The target was a pentapeptide repeat-containing protein from Cyanobacteriota.

Target sequence: MDTCELLKLYAVGERDFPETKLSNADLVGENLSGINLSRSIIWSTNLSNTSLKRANLMLTSLAWSDLSGANLSGANLSGADLSGANLSGADLRGADLSGTILIQVNLAGAIMPDGITQN

Starting antibody Fv, numbered sequentially along each chain: VH: EVQLVQSGAEVKKPGSSVKVSCKASGGSSSRFAASWVRQAPGQGLEWMGGIIPIYDFTNYAQKFQGRVTITADESTSTAYMELSSLRSEDTAVYYCARGNDQESTEPFFFTSWGQGTLVTVSS VL: NFMLTQPHSVSESPGKTVTISCTRSSGSIGKFGLYWYQQRPGSAPTTVIYRYNKRPSGVPDRFSGSIDSSSNSASLTISGLKTEDEADYYCQSFDPSLESAVFGGGTKLTVL

The structures and binding effects described here may be plausible, but all were predicted rather than measured.

## Candidate 1: light S97T

Light S97, in CDR-L3, only grazed target N24. Swapping it for threonine left the rank essentially unchanged, and the starting design remained the reference. T97 made the same glancing contact, so its extra methyl group probably mattered little.

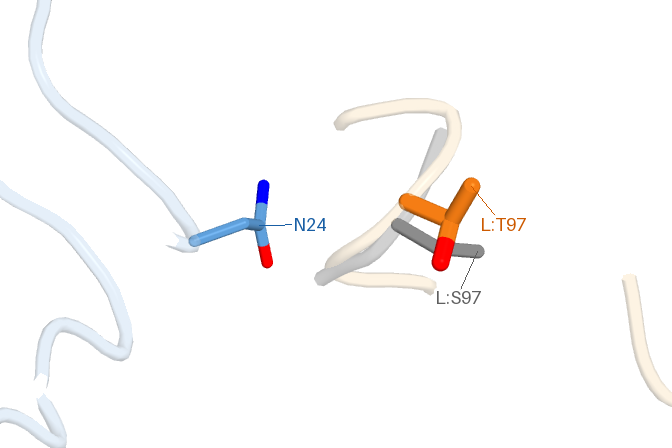
Light S97T beside target N24, with the old side chain gray, the new one orange and target residues blue. Each close-up shows one of several predicted models, with close polar atoms joined by dashes; the discussion ignores those that don't recur across predictions.

## Candidate 2: light S97T and E99L

Light S97T was paired with light E99L, which replaced a glutamate that hydrogen-bonded to target S23 and lay against target W43. The candidate ranked far lower, and no reliable pose emerged. Since S97T alone had been neutral, the likely cause was leucine, whose side chain cannot hydrogen-bond.

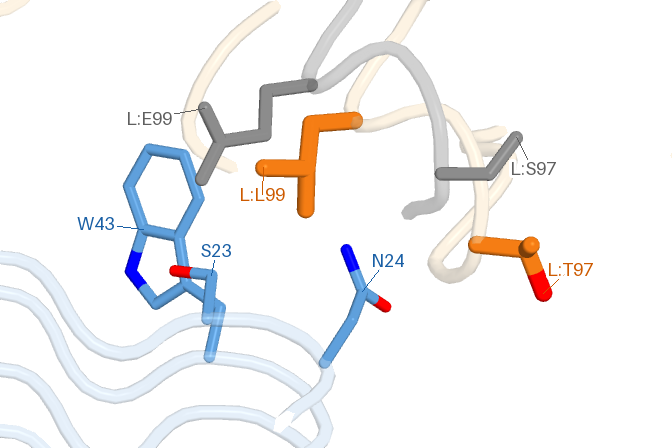
Light E99L and S97T with target S23, N24 and W43.

## Candidate 3: heavy F109L and light F32L

Heavy F109 in CDR-H3 and light F32 in CDR-L1, both resting on target W64, became leucines. The pair ranked about level with the reference and was not kept. Light L32 still met W64, heavy L109 made no lasting contact, and light P96 lost its backbone hydrogen bond to target N24. Neither ring appeared essential.

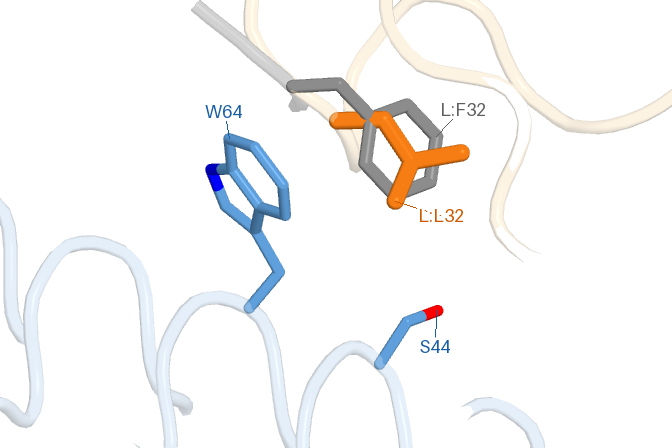
Light F32L with target S44 and W64.

## Candidate 4: light F94I

Isoleucine replaced light F94, a CDR-L3 residue nestled against target W43 and W64. The rank fell sharply. The complex could not be modelled with confidence, perhaps because a short, branched side chain could not span both tryptophans.

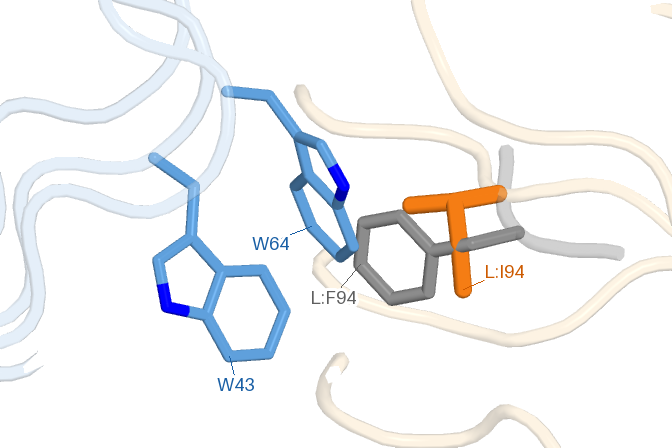
Light F94I with target W43 and W64.

## Candidate 5: light F94M

The same ring, touching target W43 and W64, was next swapped for methionine. This candidate ranked lower than the reference. Light M94 reached both tryptophans, although heavy R31 lost contact with target I101. A flexible chain seemed only a partial substitute for a flat aromatic face.

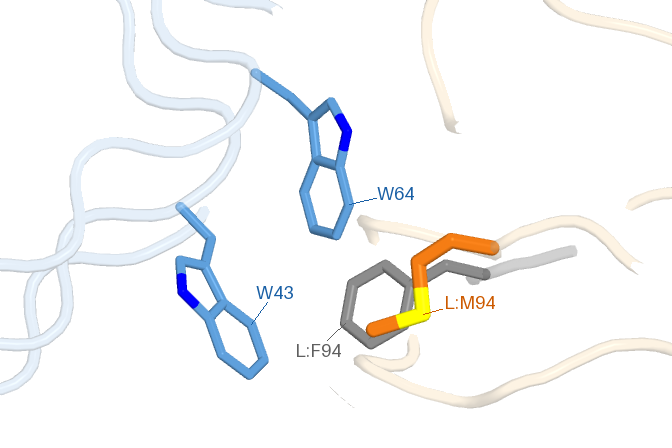
Light F94M with target W43 and W64.

## Candidate 6: heavy Y55E

Heavy Y55, in CDR-H2, lay across target R39, I41 and S61 and hydrogen-bonded to the backbone of target L59. With glutamate there, the design ranked far lower and had no dependable pose. Any attraction to R39 apparently could not replace the ring's packing and its hydroxyl donor.

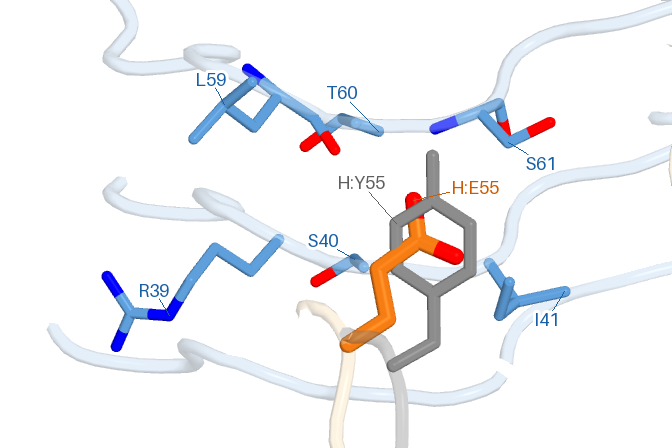
Heavy Y55E with target R39, S40, I41, L59, T60 and S61.

## Candidate 7: heavy I54F and T105F

Phenylalanine replaced both heavy I54 in CDR-H2, which brushed target R39, and heavy T105 in CDR-H3, which hydrogen-bonded to target S83 and touched target I101. The candidate ranked far higher and became the reference, carrying both swaps forward.

Heavy F54 pressed against target R39 and L59, while heavy F105 only skimmed target W43, S61, D81 and I101. Heavy Y55 gained contact with target S40, but heavy R31 left I101, and heavy E106 and F109 left target W64. The F54 ring plausibly helped by covering the leucine and the arginine's long side chain, though neither swap was tested alone.

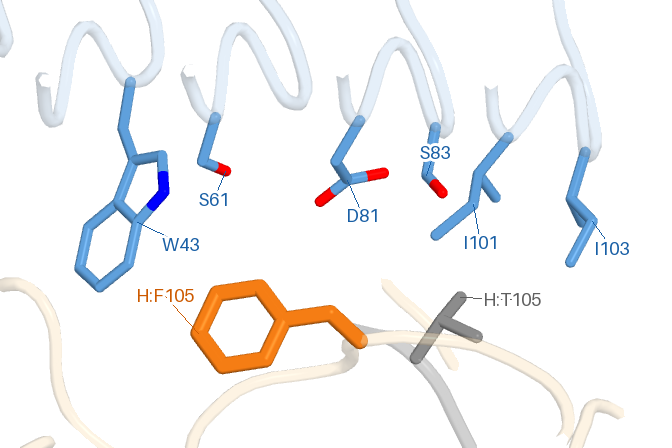
Heavy T105F with target W43, S61, D81, S83, I101 and I103.

## Candidate 8: heavy F54Y

This swap added a hydroxyl to the ring lying on target R39 and L59. The result ranked far below the new reference. Heavy Y54 kept R39 but lost L59, suggesting that a polar tip fitted poorly beside the leucine.

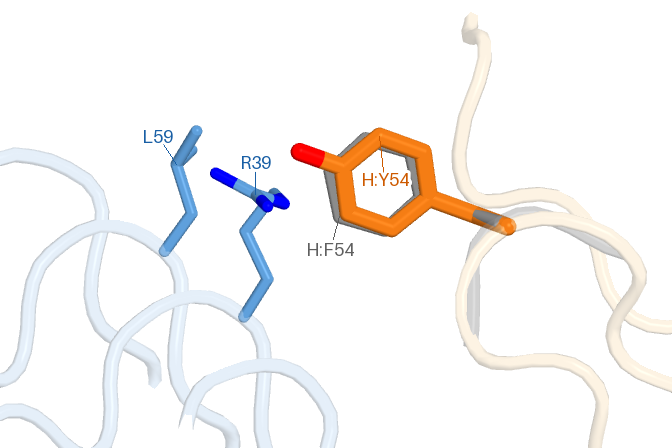
Heavy F54Y with target R39 and L59.

## Candidate 9: light E99F

Light E99, still hydrogen-bonded to target S23 and touching target W43, became phenylalanine. A much lower rank followed. The ring contacted both residues without the hydrogen bond, and light P96 lost its bond to target N24. Candidate 3 had tolerated the latter loss, so the missing S23 bond was the likelier cause.

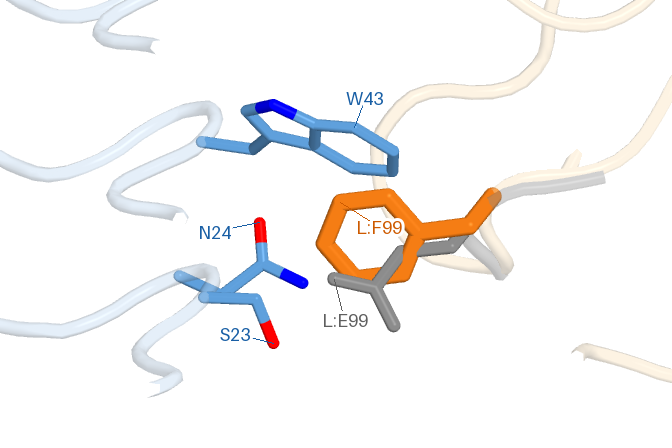
Light E99F with target S23, N24 and W43.

## Candidate 10: heavy R31V

Heavy R31, in CDR-H1, hydrogen-bonded to the backbone of target G79. The valine variant ranked far lower. V31 made no persistent contact, presumably because it lacked arginine's reach and donor groups.

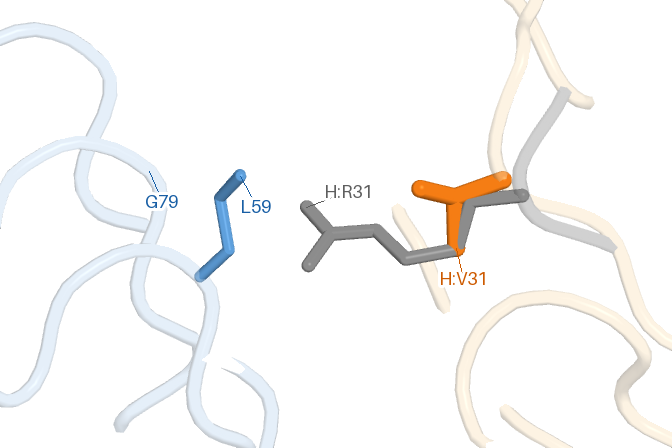
Heavy R31V with target L59 and G79.

## Candidate 11: heavy R31W and light K31Y

Aromatic residues replaced heavy R31, the partner of target G79, and light K31, which leaned on target W64 and bonded to it through its own backbone. Together the swaps ranked far lower. No trustworthy pose was available to explain the drop, and their separate effects remained unknown.

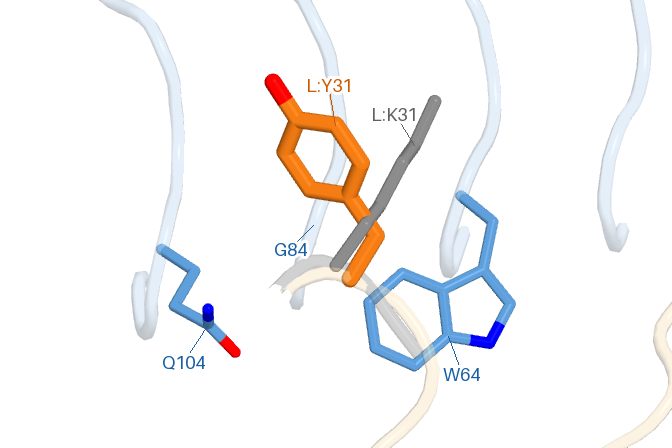
Light K31Y with target W64, G84 and Q104.

## Candidate 12: heavy F54V and F105L

Smaller aliphatic residues replaced heavy F54, which covered target R39 and L59, and heavy F105, which lightly touched target W43, S61, D81 and I101. The design ranked far beneath the reference.

Heavy V54 had no stable contact, and heavy Y55 lost target S40. Heavy L105 gained a backbone hydrogen bond to D81, heavy S104 bonded to target S83, and heavy R31 reached L59. Losing the ring at 54 may have outweighed these gains, but the swaps were not separated.

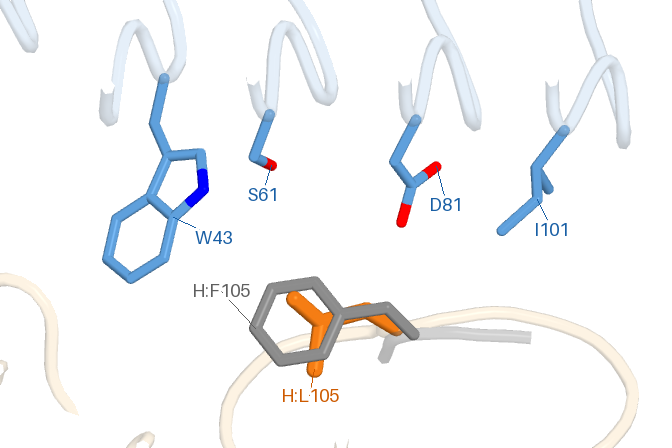
Heavy F105L with target W43, S61, D81 and I101.

## Candidate 13: heavy F54E

Glutamate took the place of heavy F54 against target R39 and L59. This candidate ranked far lower, and its pose was uncertain. Despite the nearby arginine, the site seemed to favor nonpolar surface over an opposite charge.

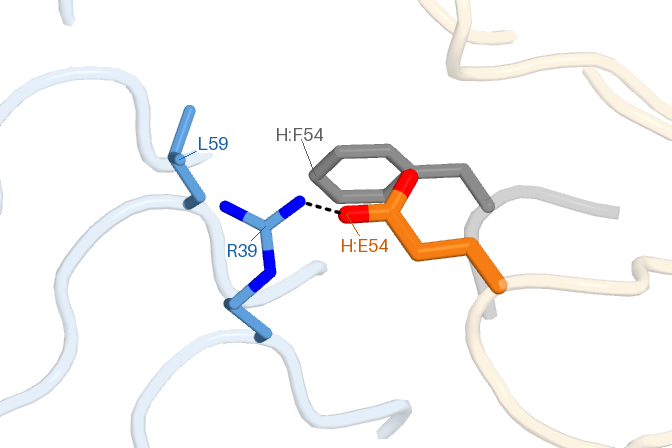
Heavy F54E with target R39 and L59.

## Candidate 14: light E99D

This swap shortened the acidic side chain that bonded to target S23 and rested on target W43. It ranked higher and joined the two phenylalanine swaps in the reference. Light D99 kept both contacts, while light P96 lost its bond to target N24. The contacts did not explain the gain, though a shorter chain might have given up less flexibility on binding.

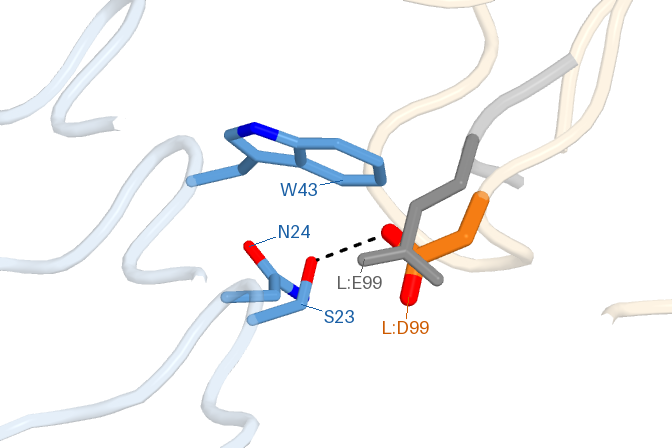
Light E99D with target S23, N24 and W43.

## Candidate 15: heavy D101L

Heavy D101, in CDR-H3, had no consistent contact with the target. Swapping it for leucine sent the rank far lower. L101 had none either, but other contacts shifted. Heavy R31 lost its bond to target G79, heavy F57 left target K21, and heavy P107 left target W64. Meanwhile heavy D56 gained a backbone bond to K21, and heavy F105 settled onto target W43 and S61. The aspartate may have supported the loop's shape.

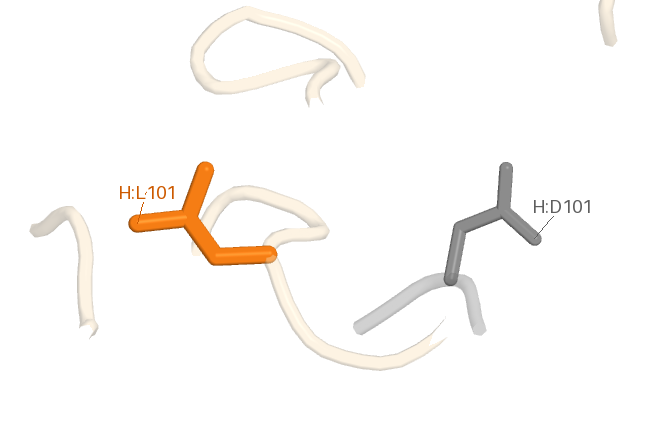
Heavy D101L, with the old binder laid onto the new pose and no target residue near enough to draw.

## What the predictions favored

Candidate 14 was best overall, combining heavy I54F, heavy T105F and light E99D. It ranked far higher than the start and had a confidently predicted interface.

Final sequence: VH: EVQLVQSGAEVKKPGSSVKVSCKASGGSSSRFAASWVRQAPGQGLEWMGGIIPFYDFTNYAQKFQGRVTITADESTSTAYMELSSLRSEDTAVYYCARGNDQESFEPFFFTSWGQGTLVTVSS VL: NFMLTQPHSVSESPGKTVTISCTRSSGSIGKFGLYWYQQRPGSAPTTVIYRYNKRPSGVPDRFSGSIDSSSNSASLTISGLKTEDEADYYCQSFDPSLDSAVFGGGTKLTVL

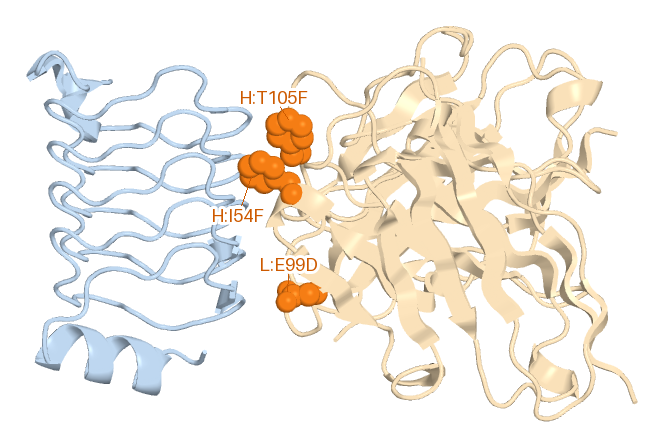
The final complex, with the target pale blue, the binder pale orange and side chains that differ from the start as orange spheres.

The modelled interface centered on target W43 and W64. Light F94 and heavy P107 touched both, and phenylalanine was the best residue tried at light 94. Beside them, the patch around target R39, I41 and L59 favored aromatic rings, with phenylalanine at heavy 54 and tyrosine at heavy 55. Heavy F105 rested on target I101, although its own contribution was unresolved.

For polar contacts, the predictions favored arginine at heavy 31 to reach target G79, and an acid at light 99, preferably aspartate, to bond with target S23. They also favored retaining heavy D101 despite its lack of direct contact. Modest swaps were tolerated at light 32, light 97 and heavy 109. The predictions disfavored smaller or more polar replacements for heavy F54, glutamate at heavy 55, loss of the ring at light 94, and hydrophobic residues at heavy 31, heavy 101 or light 99.